Engineer: The target is an RNA polymerase sigma factor 70 region 4 type 2 domain-containing protein from Streptomycetaceae.

Target sequence: MTIPVRLLRELFRNLQAWNALYEIEGKDTITGPDRSEYCIHDIVHLYLTAVNGRGANGKHLLSPRQREAIQLFLIENRPEREVARIMGVSEDNPVASYATQGLVRLNQLIETGVIPGVGDREDEAVAA

Starting nanobody, numbered sequentially along its chain: EVQLVESGGGLVQPGGSLTLSCAASGFTFSDSLMAWYRQAPGKKRELVAGIATGDITNYMDSVKGRFTISRDNAKNSVYLQMNSLRAEDTAVYYCARVSLHGGGFGNYSISWGQGTLVTVSS

The two are predicted to dock like this:
Amino acid sequence: MTIPVRLLRELFRNLQAWNALYEIEGKDTITGPDRSEYCIHDIVHLYLTAVNGRGANGKHLLSPRQREAIQLFLIENRPEREVARIMGVSEDNPVASYATQGLVRLNQLIETGVIPGVGDREDEAVAA
Amino acid sequence: EVQLVESGGGLVQPGGSLTLSCAASGFTFSDSLMAWYRQAPGKKRELVAGIATGDITNYMDSVKGRFTISRDNAKNSVYLQMNSLRAEDTAVYYCARVSLHGGGFGNYSISWGQGTLVTVSS
């Protein structure tokens, strides 16, 4: 199952904090504004797939720019200008666009069955 | 300096309602995950509800449908609306904020307010 890109962005932006908060209490589900429930572990796996995942051809599933933007801008919550400087991209070509392209690509990979969707049980996912 | 100041606690009858407030300062509030915890006499502190950006929330099972967490970024405040209160909701309620110390998972701390007492009694 795919997640709307706007919601997935917010899930990634808050993922470290949710994971930290719930490691103590053992709870692992959160509720989006649409009242859908999401398992935090599924979101962590999707993040790791985004930044580390490779296809059958051995190439990363997402482009280098998409992976960097997801990691630095979304997961690490760094200011966009700082991330643009790190990535070596123009201030006029927003880092947020690369992050969004990456999230759209993840949803396409889920829709075509290349990677499992949220809510599916993973036995041997893309993890090392 | 992170400061979290709770208010709104008090004595209420079973079935009643109460709204807790937490005023926050010393960090970027709009980007933070905020939470309410509670500690009943003789028990461990437990997570009641959490709220992140994008209105992503969580509630402990026993309060789902009765409690609502919300935030007002303009006032740097988080709220807990408590309805249909029961005796077992009696506790000191704490506002909390998760602080991340690095880019990796596992490097965090939790900042606590001093708490506000809620007593549900006839």

Analyst: All structures and binding effects here are computed predictions, with no experimental measurements behind them.

Engineer: What does G103F, in the binder's CDR3, do?

Analyst: The starting design cannot be placed reliably on the target, so G103 has no contacts to report. Predicted binding is essentially unchanged. The pose stays uncertain with the added ring, and the start remains the working design.

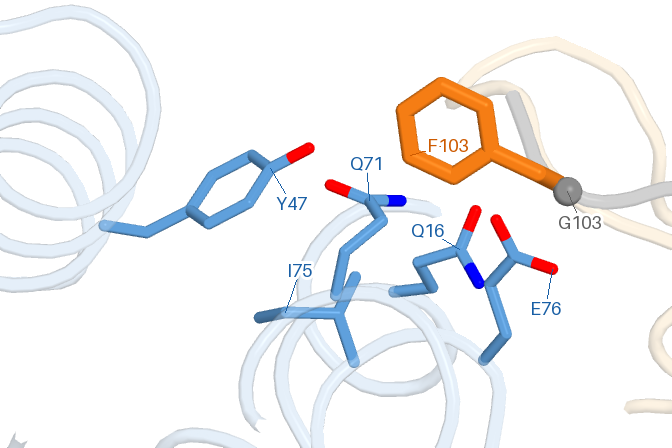
G103F is shown with the old residue in gray, the new side chain in orange, and target Q16, Y47, Q71, I75 and E76 in blue. These views use one predicted model apiece and draw its polar contacts as dashes; some don't hold up in repeat predictions, and the text doesn't count them.

Engineer: And F105I, in the same loop?

Analyst: The partners of F105 are likewise unknown at this stage. Predicted binding is weaker, so phenylalanine stays. A smaller, branched side chain may be a poor substitute for a flat ring, but there is no dependable pose to confirm that.

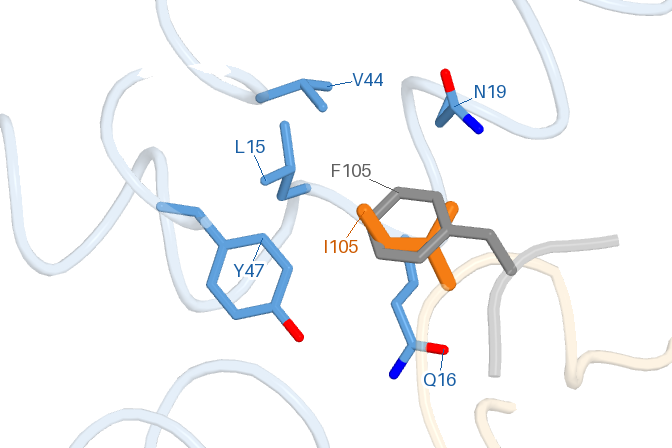
F105I is shown with target L15, Q16, N19, V44 and Y47.

Engineer: How about Y59Q in CDR2?

Analyst: Y59 has no assignable contacts either. Predicted binding is about the same, and the mutation is not kept. Exchanging the ring for a flexible amide leaves the binder's placement unresolved.

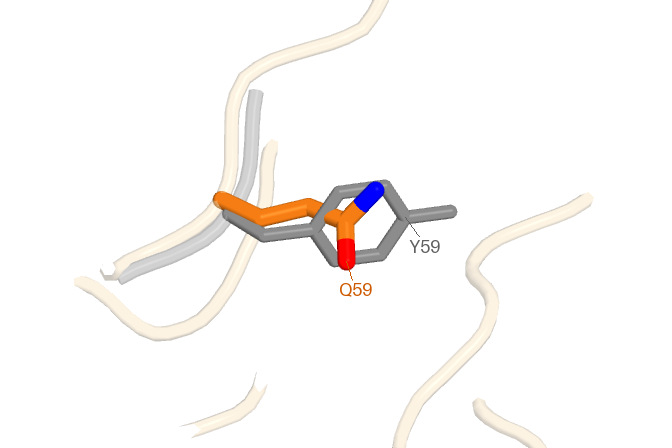
Y59Q is shown with no target residue close enough to draw.

Engineer: What happens with I110V in CDR3?

Analyst: Without a settled pose, what I110 touches is unclear. Predicted binding is effectively unchanged, so isoleucine stays. Valine is one carbon shorter, and its contacts are just as uncertain.

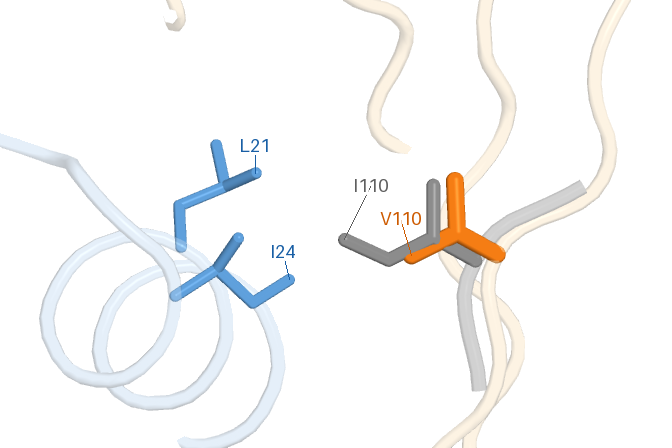
I110V appears beside target L21 and I24.

Engineer: What about N58T in CDR2?

Analyst: N58 also lacks defined partners. Predicted binding is improved, and this mutant becomes the working design. The binder now has a confident pose, in which T58 rests against target W18 and I30 and hydrogen-bonds to the backbone of target T29. Threonine probably suits this spot because it offers both a hydroxyl for the target strand and a methyl for the hydrophobic side chains beside it.

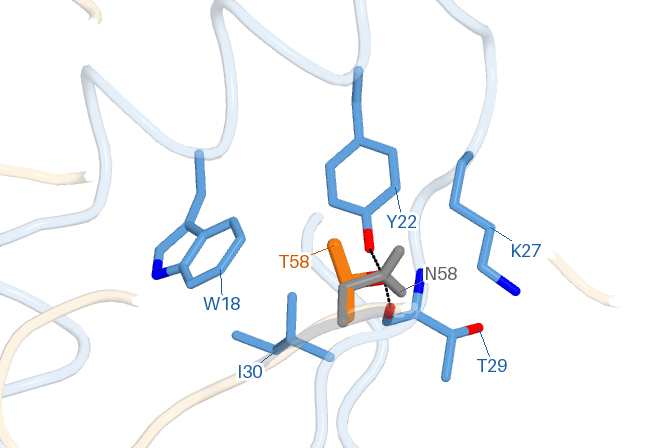
N58T is shown with target W18, Y22, K27, T29 and I30.

Engineer: With T58 in place, what does Y59W do?

Analyst: Binder Y59 hydrogen-bonds through its backbone to target K27. Predicted binding is about the same, and tyrosine is retained. W59 makes the same bond, which likely explains the tolerance, since a main-chain contact need not depend on the side chain.

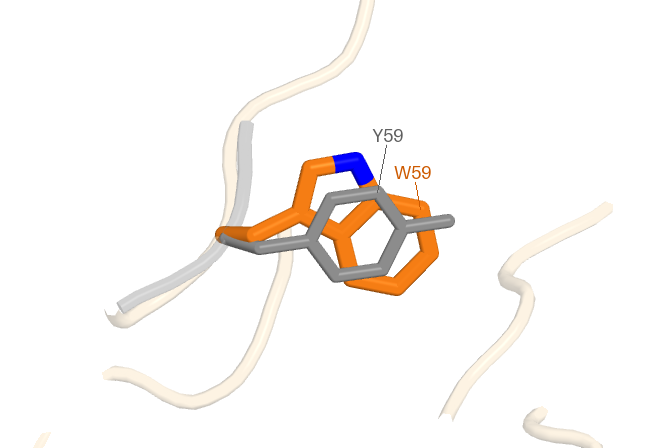
Y59W appears with no target residue near enough to include.

Engineer: And T53V, also in CDR2?

Analyst: T53 hydrogen-bonds to E10 and N14 on a target helix. The mutation is computed to be unfavorable and is dropped. The mutant has no reliable pose. Valine is nearly the same shape as threonine but has a methyl in place of the hydroxyl, so lost hydrogen bonding is the likely cause.

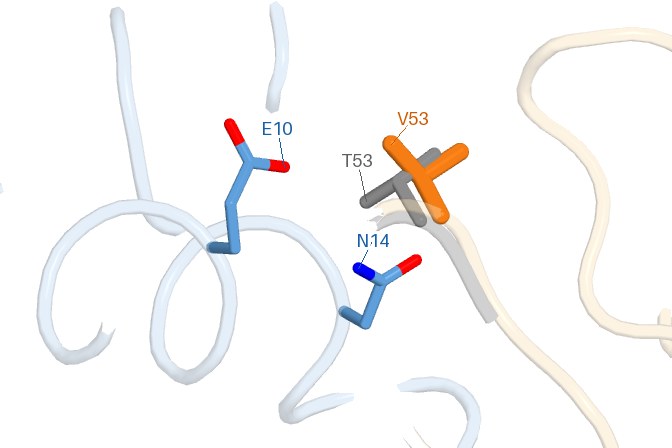
T53V is shown with target E10 and N14.

Engineer: How does G50P+L100I fare?

Analyst: G50 in CDR2 grazes target W18, while L100 in CDR3 lies against target Q16. Predicted binding is reduced, and neither mutation is kept. The placement becomes uncertain. Proline restricts the backbone, and isoleucine branches closer to the main chain than leucine does. Either could disturb the fit, and this pair cannot tell us which.

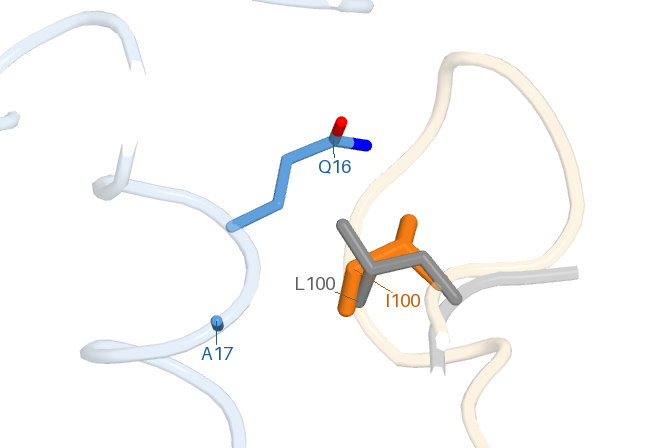
L100I is shown with target Q16 and A17.

Engineer: Back at position 110, what about I110F?

Analyst: In the working design, I110 contacts target I24. Predicted binding is stronger, so I110F is carried forward with N58T. F110 reaches both L21 and I24, about a turn apart on the target helix, and binder framework residue Y37 gains a hydrogen bond to target E25. The larger ring plausibly helps by covering more of this hydrophobic patch.

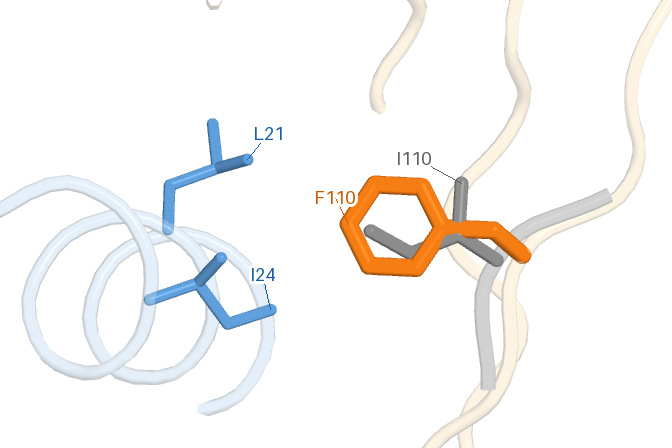
I110F appears with target L21 and I24.

Engineer: What comes of Y59P+G103D+G104D?

Analyst: Y59 has its backbone bond to target K27. Both CDR3 glycines brush target Q16, and G103 also lightly touches target E76. Predicted binding is far weaker, and the set is discarded. No trustworthy pose remains. Proline removes a backbone NH, while the aspartates reduce loop flexibility and bring negative charge near target E76. Any of these could contribute.

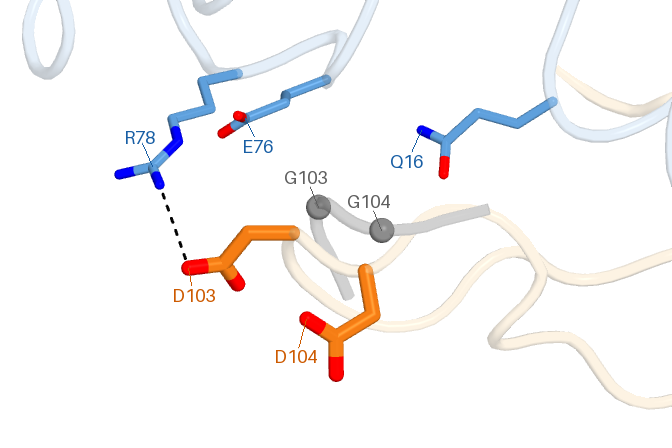
G103D and G104D are shown with target Q16, E76 and R78.

Engineer: And L33I+A52Y?

Analyst: L33 in CDR1 sits against target A17, W18 and L21, and A52 in CDR2 against target N14 and W18. The pair is computed to be strongly unfavorable, so the working design stands. The mutant cannot be docked with confidence. Tyrosine may be too large for the space alanine fills, though the altered branching at 33 could also spoil the packing.

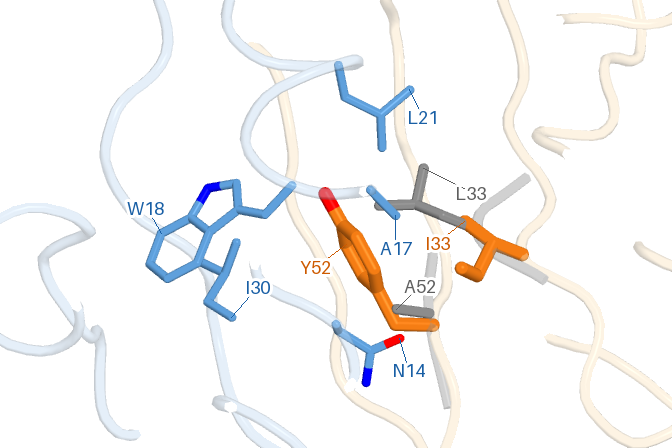
L33I and A52Y are shown with target N14, A17, W18, L21 and I30.

Engineer: What does T58S do?

Analyst: T58 touches target W18 and I30 and bonds to the backbone of target T29. Predicted binding is reduced, so threonine stays. Serine keeps all those partners, while binder Y37 loses its hydrogen bond to target E25 and gains contact with target L21. The local contacts alone don't explain the decline, but losing the methyl may loosen the packing.

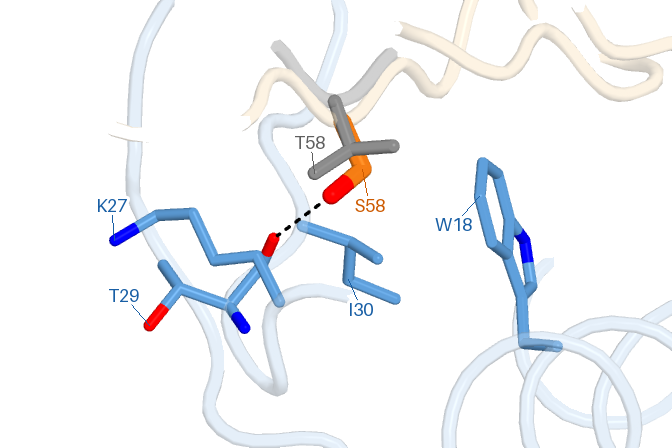
T58S appears with target W18, K27, T29 and I30.

Engineer: How about F110N?

Analyst: F110 covers target L21 and I24. With asparagine, predicted binding is weaker, and the mutation is set aside. N110 makes no consistent target contact, although binder G104 gains a backbone hydrogen bond to target Q16. A short polar amide seems poorly matched to two hydrophobic side chains.

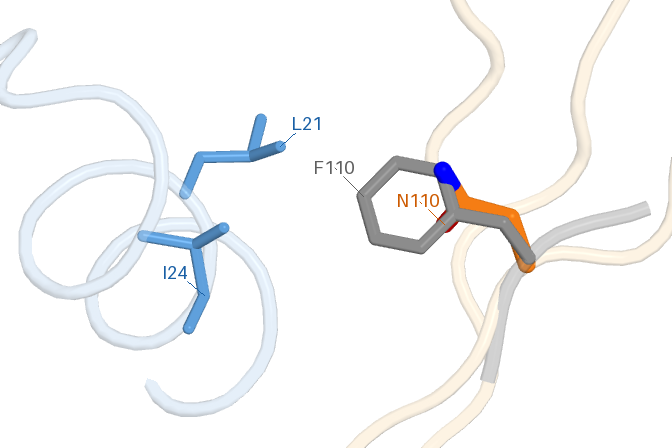
F110N is shown beside target L21 and I24.

Engineer: What happens with I56Y+T57H+T58E in CDR2?

Analyst: I56 nestles among target L7, E10, L11, W18 and I30. T57 pairs backbone to backbone with target T31, and T58 meets target W18, T29 and I30. Predicted binding is greatly reduced, and none of the three is kept. The pose is no longer dependable. Burying glutamate's charge or tyrosine's hydroxyl could be costly, and histidine might disturb the strand pairing, but their effects cannot be separated.

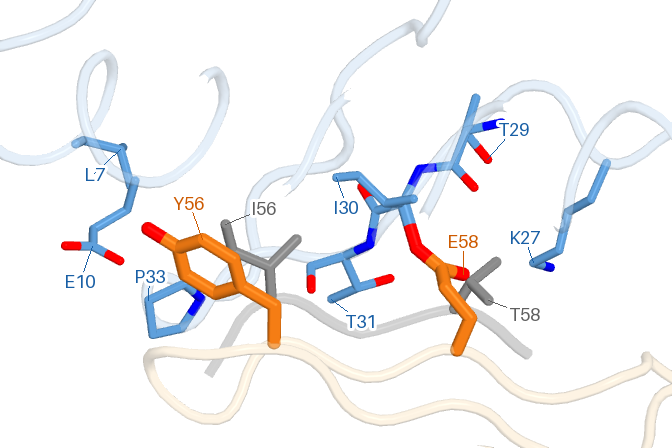
I56Y and T58E are shown with target L7, E10, K27, T29, I30, T31 and P33.

Engineer: And L100V+G103R in CDR3?

Analyst: L100 now contacts target Q16 and A17, and G103 only skims target Q16 and E76. The pair is computed to be favorable and joins the working design. V100 keeps both partners, while R103 lies against target E76 and makes a backbone hydrogen bond to target Q71. Binder G102 and G104 gain backbone bonds to target Q16, and F105 gains contact with target V44. The loop seems to settle better. Positive charge may suit the area around E76, but no salt bridge is modelled, and neither mutation can take sole credit.

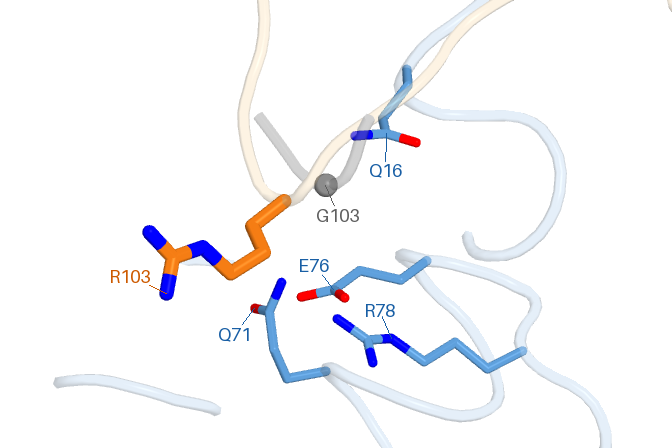
G103R appears with target Q16, Q71, E76 and R78.

Engineer: What about I56F+V98L+F105W?

Analyst: I56 touches target L7, E10, L11, W18 and I30. In CDR3, V98 meets target A17 and L21, and F105 meets target L15, Q16, N19, V44 and Y47. Predicted binding is improved, and all three are kept. F56 retains the old partners and adds target G32, P33 and Y38. L98 has the same partners as valine, and W105 keeps all but V44. Elsewhere, the backbone bonds of binder R103 and G104 to target Q71 and Q16 disappear, as does F110's contact with target L21. Fuller hydrophobic packing may outweigh those losses, though each mutation's share is unknown.

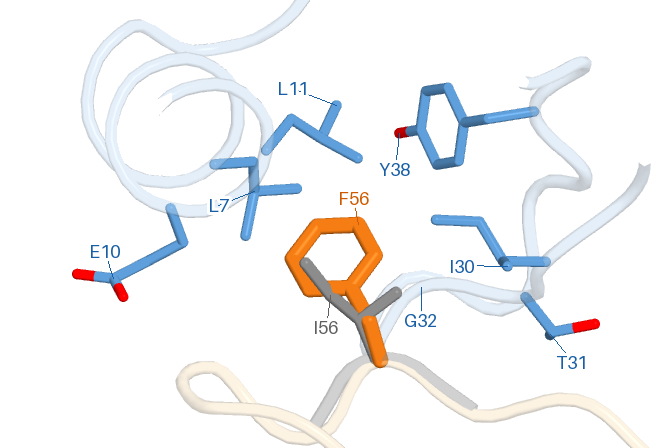
I56F is shown with target L7, E10, L11, I30, T31, G32 and Y38.

Engineer: Which design ranks best overall?

Analyst: The mutant carrying I56F+N58T+V98L+L100V+G103R+F105W+I110F. Its predicted binding is far stronger than the start's, and its interface is modelled with confidence.

Final sequence: EVQLVESGGGLVQPGGSLTLSCAASGFTFSDSLMAWYRQAPGKKRELVAGIATGDFTTYMDSVKGRFTISRDNAKNSVYLQMNSLRAEDTAVYYCARLSVHGRGWGNYSFSWGQGTLVTVSS

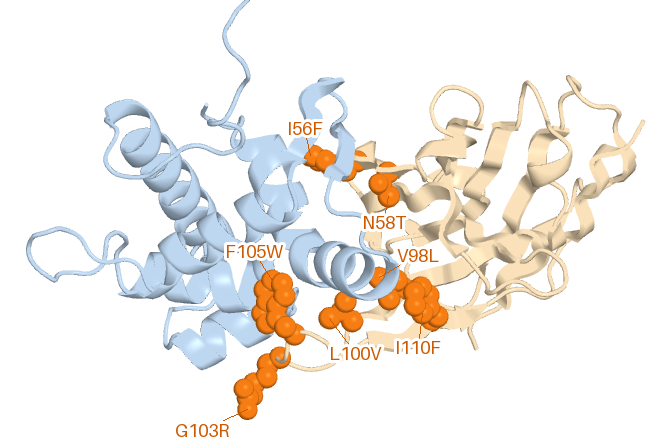
The whole final complex shows the target in pale blue and the binder in pale orange, with side chains that differ from the start as orange spheres.

Engineer: So what does this target want from a binder?

Analyst: The predictions favor a CDR2 that fits between the target's helix and strand. That means threonine at 58, a hydrogen-bonding side chain at 53, a large hydrophobic one at 56 and probably a small one at 52. Binder positions 57 and 59 bond through their backbones.

They also favor hydrophobic cover along the target helix, from binder L33, L98, V100 and Y108, with aromatic rings at 105 and 110. Polar contacts complete the modelled interface: binder D31, D61 and K64 form salt bridges with target R13, K27 and E37 respectively, and binder Y37 bonds to target E25, though no mutant tests those positions.

The predictions argue against removing the hydroxyl at 53, the methyl at 58 or the ring at 105, and against a small polar residue at 110. Prolines at 50 or 59, bulk at 52 and acidic residues at 58, 103 or 104 also look risky, although those warnings rest only on combined mutations.